A loop phenylalanine, ringed by hydrophobic binder side chains, stands out at this site on the target, the 2-oxoglutarate-dependent dioxygenase DAO from Mesangiospermae. Nearby, a 64-residue minibinder pairs its fourth strand with a target strand. All structures and binding effects described here are computed, and none is measured.

Target sequence: MNKYNYGPESVGMSGVIVHTDPGFLTILQDDENVSGLEVVDEITGDLVPVDPIPGTLVVNVGDVAKAWSNGRFRNVKHRVQCYEPTVRTSIALFVLAPKDEKVEAPPQLVDSDHPRRYIPFDFEEYWKLRTSTRSITGEALQSFLAKSS

Starting binder: MKLLYNKIYFDDDGILDIEIKIRDDDGDEIDIILRFDFNDDDDDDDDISMFLVRKGKIIKKYRR

Structure prediction before any mutation:
């Protein structure tokens, strides 16, 4: 399984709107704590702060990981509120997509209790759909749901 | 931050092993070793959405 590596991205601005990450994993580096990270509680809909723990990296699960895992991983909705204007955060966006192959759940994760949820898809097609429809909270995955009835 | 190495294995028993090495903007190398078990009926890693890593190891998992 081949992987795509998206380069690090500097984000020095206040507030990011609520979104999911489009790839497999995102690594957030914060040597001084992750400032202002909030996740959406899937039951209440509330934004809940993630308590910073010094010396840690935060790793978010993204849309591709949800599809690959046949729904076992969850693509968390989140935002980052930045209240300190001088601190820059490096973000490594990490996308796992096979070279010349589709994102597809492995057979070990598909069984009678966990029927295949998503048709195999190209990450570029998913990315294009997500961007063009402004579906930044993972809704574009619905276009790739398997036809189960 | 720069990706130096990654290695992802998923075996017949439903164990996902991920090894990632990165170099941060200060030049320090960080090894990240992740293991997820999707076939443990009592204690599987279903519903994980986020986790914290310290010194290359998961120290906290966020579930729903």
């Amino acid at each position: 399984m081949n992987k795509y590596n998206y380069g690090p991205e500097s984000v020095g601005m206040s507030g990011v709107i609520v979104h999911t990450d489009p790839g497999f994993l995102t690594i957030l580096q914060d040597d001084e704590n992750v400032s202002g990270l909030e996740v959406v509680d899937e039951i209440t809909g509330d934004l809940v702060p993630v308590d910073p723990i010094p010396g840690t990296l935060v790793v978010n699960v993204g849309d591709v990981a949800k599809a690959w895992s046949n729904g076992r991983f969850r693509n968390v909705k989140h935002r980052v509120q930045c209240y300190e204007p001088t601190v820059r955060t490096s973000i490594a966006l990490f996308v796992l997509a096979p070279k010349d192959e589709k994102v597809e759940a492995p057979p070990q994760l598909v069984d009678s209790d966990h029927p295949r949820r998503y048709i195999p898809f190209d990450f570029e097609e998913y990315w294009k759909l997500r961007t063009s429809t402004r579906s930044i909270t993972g809704e574009a995955l619905q276009s790739f749901l398997a036809k189960s009835s | 931050m720069k990706l130096l190495y990654n290695k992802i294995y998923f075996d017949d028993d439903g164990i996902l092993d991920i090894e990632i090495k990165i170099r941060d903007d200060d030049g320090d190398e960080i090894d990240i070793i992740l293991r997820f078990d999707f076939n443990d009926d009592d204690d599987d890693d279903d519903d994980i959405s986020m986790f914290l890593v310290r010194k290359g190891k998961i120290i906290k998992k966020y579930r729903r």

Each candidate makes substitutions in the working design, the best binder so far, and is compared with it.

## Candidate 1

What do the added hydroxyls of F10Y and F38Y do?

Prediction: Binding is sharply reduced. In the starting binder, Phe10 lies against target Trp68, Pro106, Gln108 and Leu109, and Phe38 against target Arg72, Phe73 and Leu109. These largely nonpolar surroundings may resist a hydroxyl, but no reliable pose emerges to test that idea.

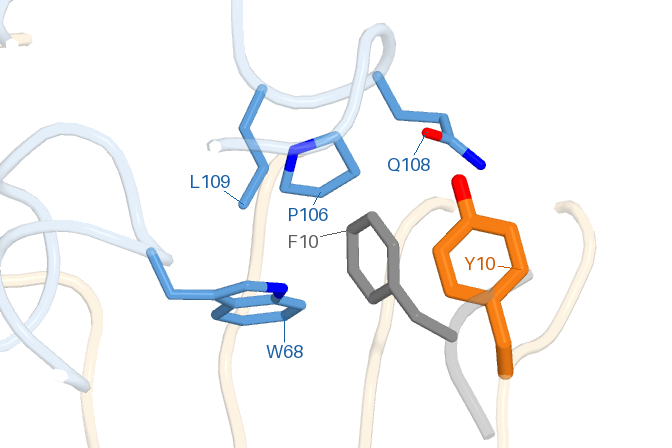
F10Y overlaid on the earlier pose, with the old side chain gray, the new one orange, and target Trp68, Pro106, Gln108 and Leu109 blue. Dashes in these pictures mark polar contacts in a single prediction; the text follows the consensus of the predictions, so the two can differ.

## Candidate 2

How do I59M and R64I, toward the binder's C-terminus, fare?

Prediction: Modelled affinity falls. Binder Met59, like the isoleucine before it, only grazes the target. Ile64 meets target Val39 and Asp41, but removes a positive charge that may have suited the acidic Asp41 and Glu42.

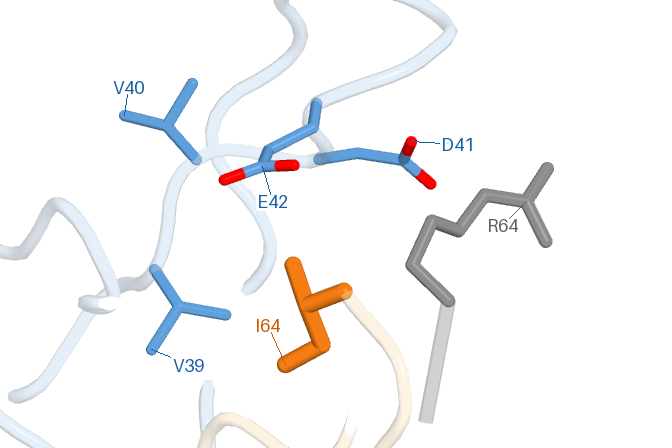
R64I near target Val39, Val40, Asp41 and Glu42, with the old binder overlaid on the new pose.

## Candidate 3

What follows from F10E with R54L?

Prediction: Computed affinity drops steeply, and the binder cannot be placed with confidence. Glutamate probably suits the greasy surroundings of binder Phe10 poorly, although replacing Arg54, which rests on target Thr56, may contribute.

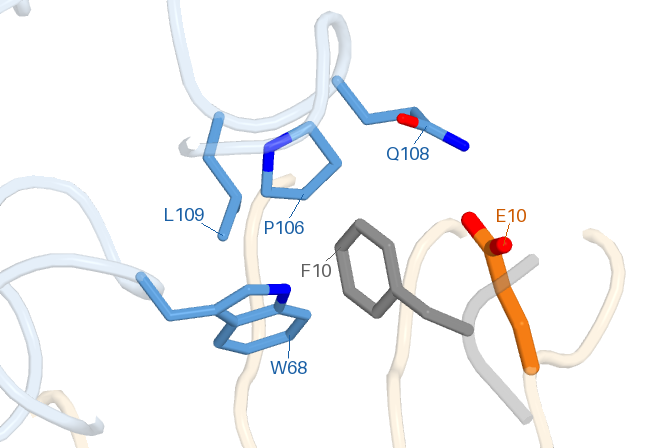
F10E overlaid on the earlier pose beside target Trp68, Pro106, Gln108 and Leu109.

## Candidate 4

What if F10M removes one ring while L16Y adds another?

Prediction: Binding is greatly reduced, with no dependable pose. Binder Phe10 and Leu16 both touch target Trp68, and Leu16 also meets target Phe73. Shape may matter in this cluster as much as hydrophobicity.

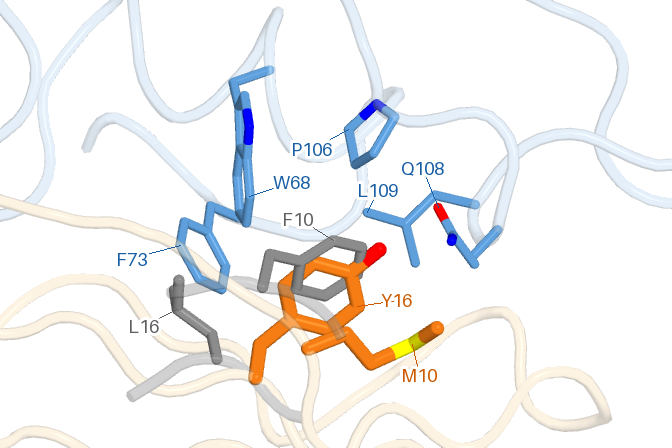
F10M and L16Y with target Trp68, Phe73, Pro106, Gln108 and Leu109.

## Candidate 5

What is the effect of L3H and I20V?

Prediction: Binding is essentially unchanged, so the working design stays. Both binder positions leave target Phe94, but His3 finds target Leu93 and the shorter Val20 still reaches target Ile27, suggesting some tolerance here.

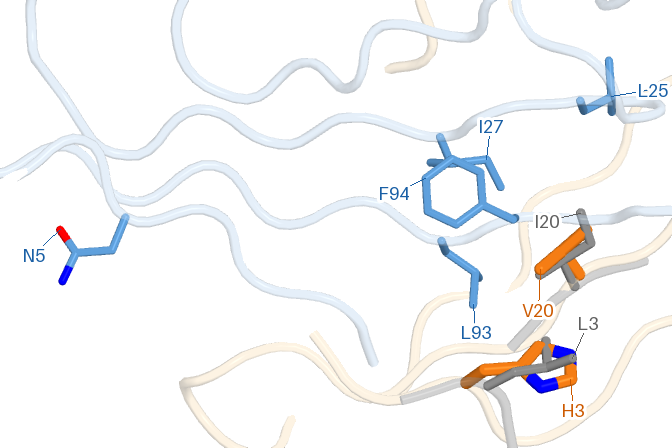
I20V and L3H among target Asn5, Leu25, Ile27, Leu93 and Phe94.

## Candidate 6

How does the binder respond to I30M and F51P?

Prediction: Expected affinity falls a long way. Binder Phe51 packs against target Leu25 and Val59 and forms a backbone hydrogen bond with Val59. Proline, which lacks an amide hydrogen, loses these contacts, and the pose shifts. Disrupted strand pairing is the likely cause; Met30 has no stable target partner.

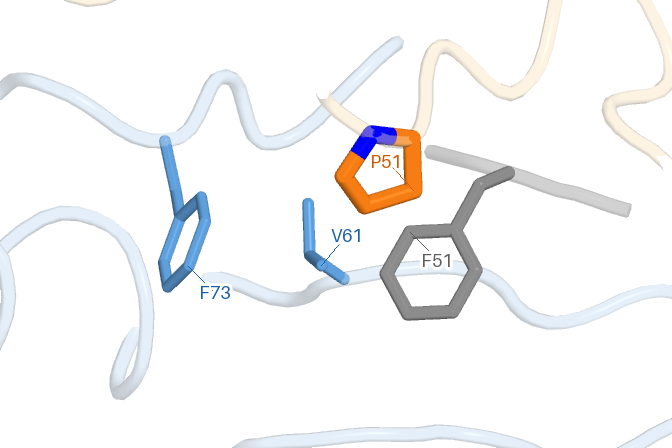
F51P near target Val61 and Phe73, with the old binder overlaid on the new pose.

## Candidate 7

What comes of V53L with R64N?

Prediction: Binding is improved, and both substitutions carry forward. Binder Leu53 keeps the backbone bond to target Leu57, and its longer side chain reaches target Val59. Asn64 hydrogen-bonds to the backbone of target Glu42, which arginine only brushed. Either gain could be responsible.

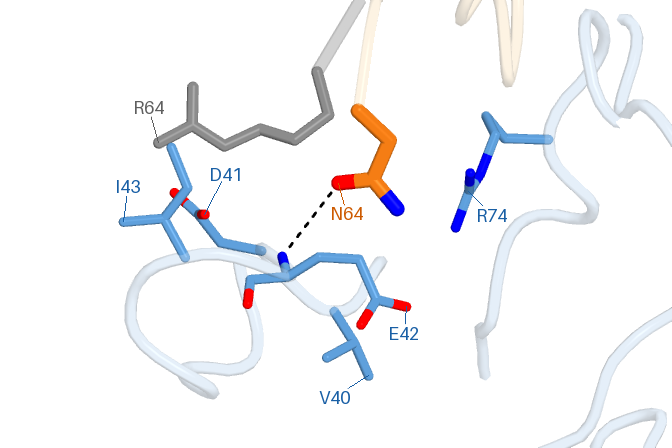
R64N beside target Val40, Asp41, Glu42, Ile43 and Arg74.

## Candidate 8

What happens with M50Q and F51M in the pairing strand?

Prediction: Modelled affinity rises, and both join the working design. Binder Gln50 gives up methionine's contacts with target Val39 and Val50, but its amide hydrogen-bonds to target Asn60. Met51 loses target Leu25 while retaining the packing and backbone bond with Val59. The new polar match may outweigh the lost packing.

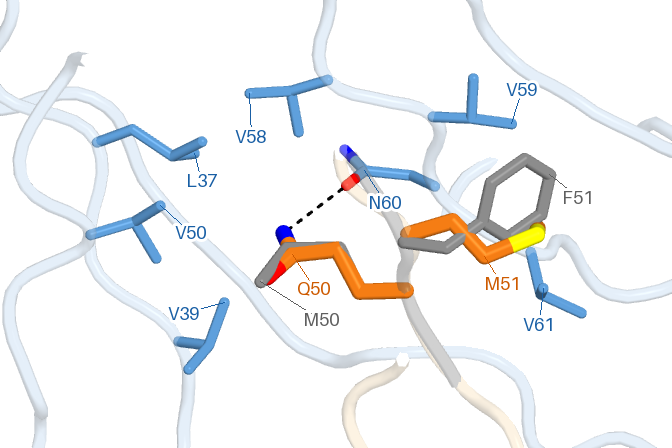
M50Q and F51M with target Val39, Val50, Val58, Val59 and Asn60.

## Candidate 9

Where do N6M and D47G lead?

Prediction: Binding is reduced. Binder Met6 reaches target Val95, where asparagine had no lasting contact. Gly47 preserves the backbone bond to target Arg72 but loses aspartate's contact with the oppositely charged Arg74, perhaps costing more than methionine supplies.

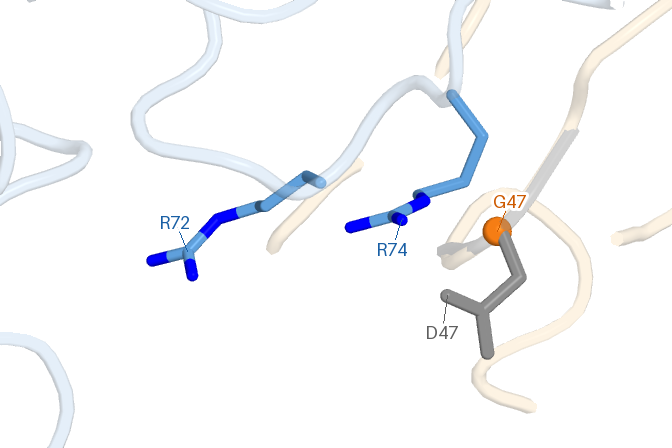
D47G beside target Arg72 and Arg74.

## Candidate 10

How do K7R and L34N affect the design?

Prediction: Computed affinity falls sharply, leaving no trustworthy pose. Interface contacts explain little, since binder Lys7 has no steady partner and Leu34 only skims target Leu25. A polar residue at position 34 might disturb the binder's own packing.

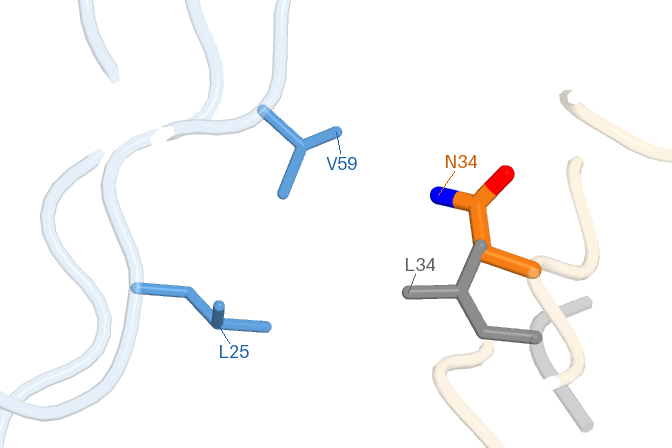
L34N near target Leu25 and Val59.

## Candidate 11

What do M51W and L52M bring?

Prediction: Binding is much reduced. Binder Trp51 adds contact with target Val61, and Met52 with target Ile53. Elsewhere, binder Phe10, Asp11 and Ile48 lose their respective contacts with target Trp68, Gln108 and Phe73. The bulky indole may gain local packing at the expense of the wider fit.

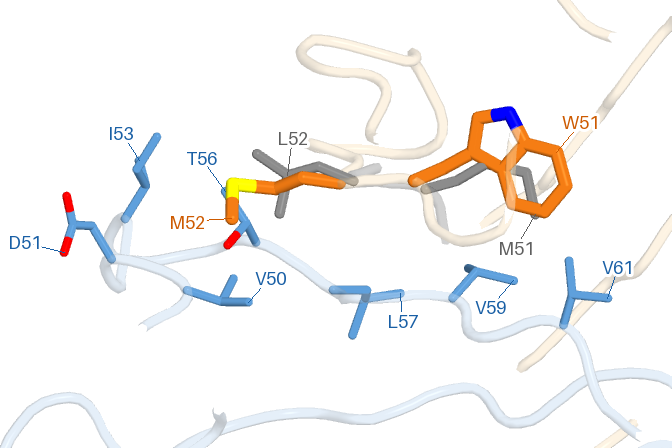
M51W and L52M with target Ile53, Thr56, Leu57, Val59 and Val61.

## Candidate 12

What if Y5E accompanies N6M and D47G?

Prediction: Expected affinity rises, and all three substitutions are kept. Binder Met6 now nestles against target Tyr4, Phe24 and Val95, a hydrophobic patch suited to its flexible chain. Gly47 again loses target Arg74, and binder Ile8 replaces Phe10 against target Trp68.

Only Y5E separates this candidate from candidate 9, so it makes the difference in this setting. Glu5 has no stable target contact, which suggests an indirect effect, perhaps on how the first strand sits.

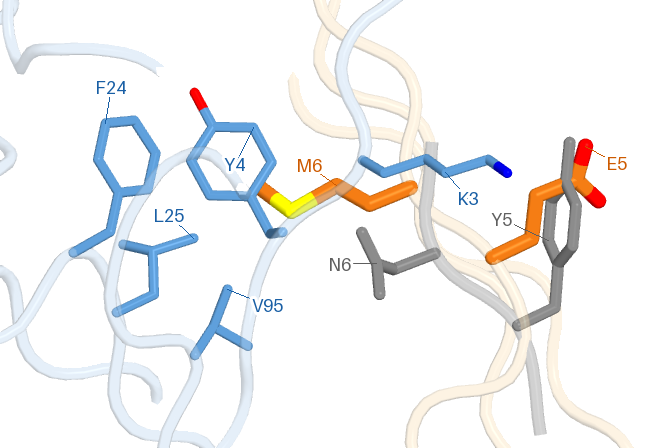
N6M and Y5E near target Lys3, Tyr4, Phe24, Leu25 and Val95.

## Candidate 13

How does L3M with D25N compare?

Prediction: Binding stays about level, and neither substitution is retained. Binder Asn25 adds hydrogen bonds to target Gln29, while Met3 exchanges target Tyr6 for Val95. Binder Met6 and Ile8 lose target Tyr4, so gains and losses may cancel.

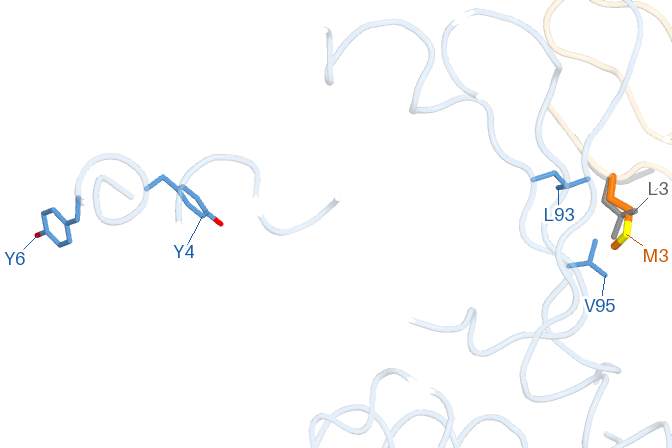
L3M among target Tyr4, Tyr6, Leu93 and Val95.

## Candidate 14

What results from F38W and S49A?

Prediction: Modelled affinity drops markedly. Local contacts do not explain this: binder Trp38 keeps target Arg72, Phe73 and Leu109, and Ala49 keeps target Val61, Arg74 and Val76. The binder's first strand does lose contacts with target Tyr4 and Tyr6, hinting at a more distant effect.

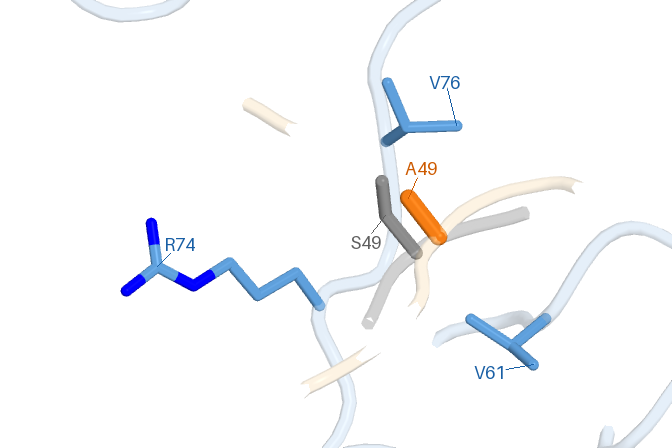
S49A beside target Val61, Arg74 and Val76.

## Candidate 15

What do F36D, D46F and M51F do together?

Prediction: Binding is strongly reduced. Binder Asp36 loses the ring's contact with target Phe73, and Gly47 loses its backbone bond to target Arg72. Phe46 reaches target Ile43 and Phe51 reaches target Phe73, without making up the difference. Earlier working designs accommodate Phe51, so the other substitutions are likelier causes.

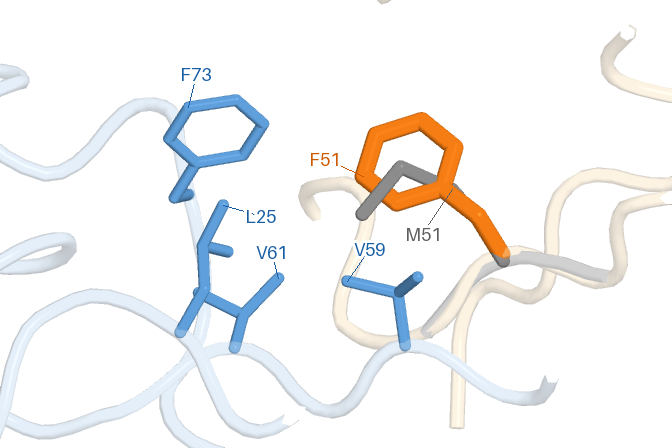
M51F with target Leu25, Val59, Val61 and Phe73.

## Candidate 16

How do L34F and M51R fare?

Prediction: Computed affinity falls steeply, and the pose is uncertain. Arginine would put a charge where binder Met51 lies against target Val59, which is probably costly. The larger Phe34 might also crowd the area near target Leu25.

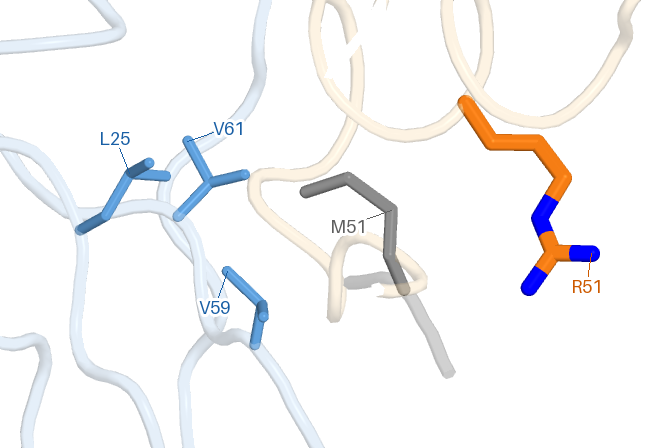
M51R overlaid on the earlier pose near target Leu25, Val59 and Val61.

## Candidate 17

What happens with M6K and L53V?

Prediction: Binding is reduced. Binder Lys6 touches target Tyr6 and Val95 but leaves Tyr4 and Phe24. Val53 keeps its backbone bond yet no longer packs against target Leu57 or Val59. Lost hydrophobic contact at either position could explain the decline.

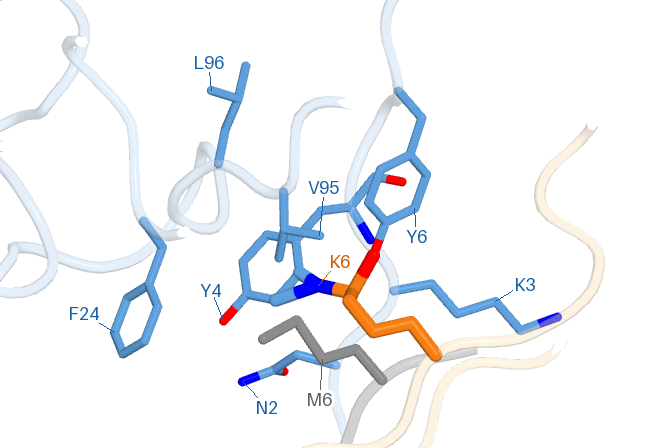
M6K among target Tyr4, Tyr6, Phe24 and Val95.

## Candidate 18

What is the effect of F10S with I22L?

Prediction: Expected affinity falls. Binder Ser10 hydrogen-bonds to target Gln108 but gives up Pro106 and Leu109, while binder Leu22 settles against target Leu93. The new contacts apparently do not replace the ring's packing.

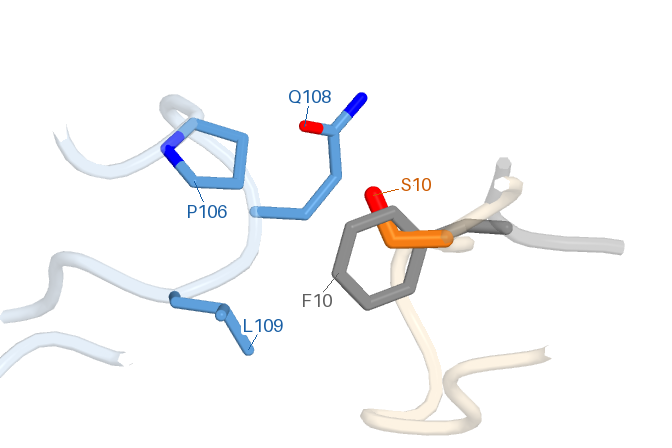
F10S beside target Pro106, Gln108 and Leu109.

## What this target wants

Candidate 12 is the best design overall, with predicted binding far better than at the start. It carries Y5E, N6M, D47G, M50Q, F51M, V53L and R64N.

Final binder: MKLLEMKIYFDDDGILDIEIKIRDDDGDEIDIILRFDFNDDDDDDDGISQMLLRKGKIIKKYRN

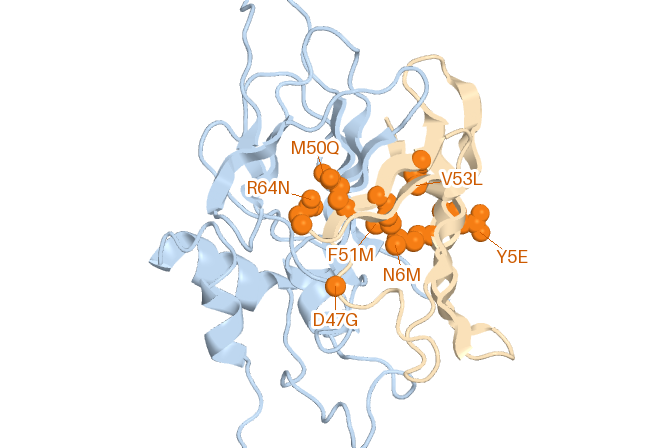
The final complex, with the target pale blue, the binder pale orange and side chains that differ from the start as orange spheres.

The predictions favor an intact backbone pairing, in which binder positions 49, 51 and 53 bond to target Val61, Val59 and Leu57, extended by loop bonds from positions 47 and 48 to target Arg72 and Arg74. Along this stretch they prefer a polar Gln50 facing target Asn60, a moderately sized hydrophobic residue at 51, and leucine at 53. At the binder's end, Asn64 adds a backbone bond to target Glu42.

They also favor hydrophobic cover around target Trp68, Phe73 and Leu109 from binder Phe10, Leu16, Phe36, Phe38 and Ile48. Binder Met6, when accompanied by Glu5, covers another patch at target Tyr4, Phe24 and Val95.

The changes to avoid, going by predicted affinity, are replacing binder Phe10 or Phe38, putting proline, tryptophan or arginine at 51, and making position 34 polar or positions 6 and 36 charged. Each of these appears alongside other substitutions, so its individual cost remains an inference.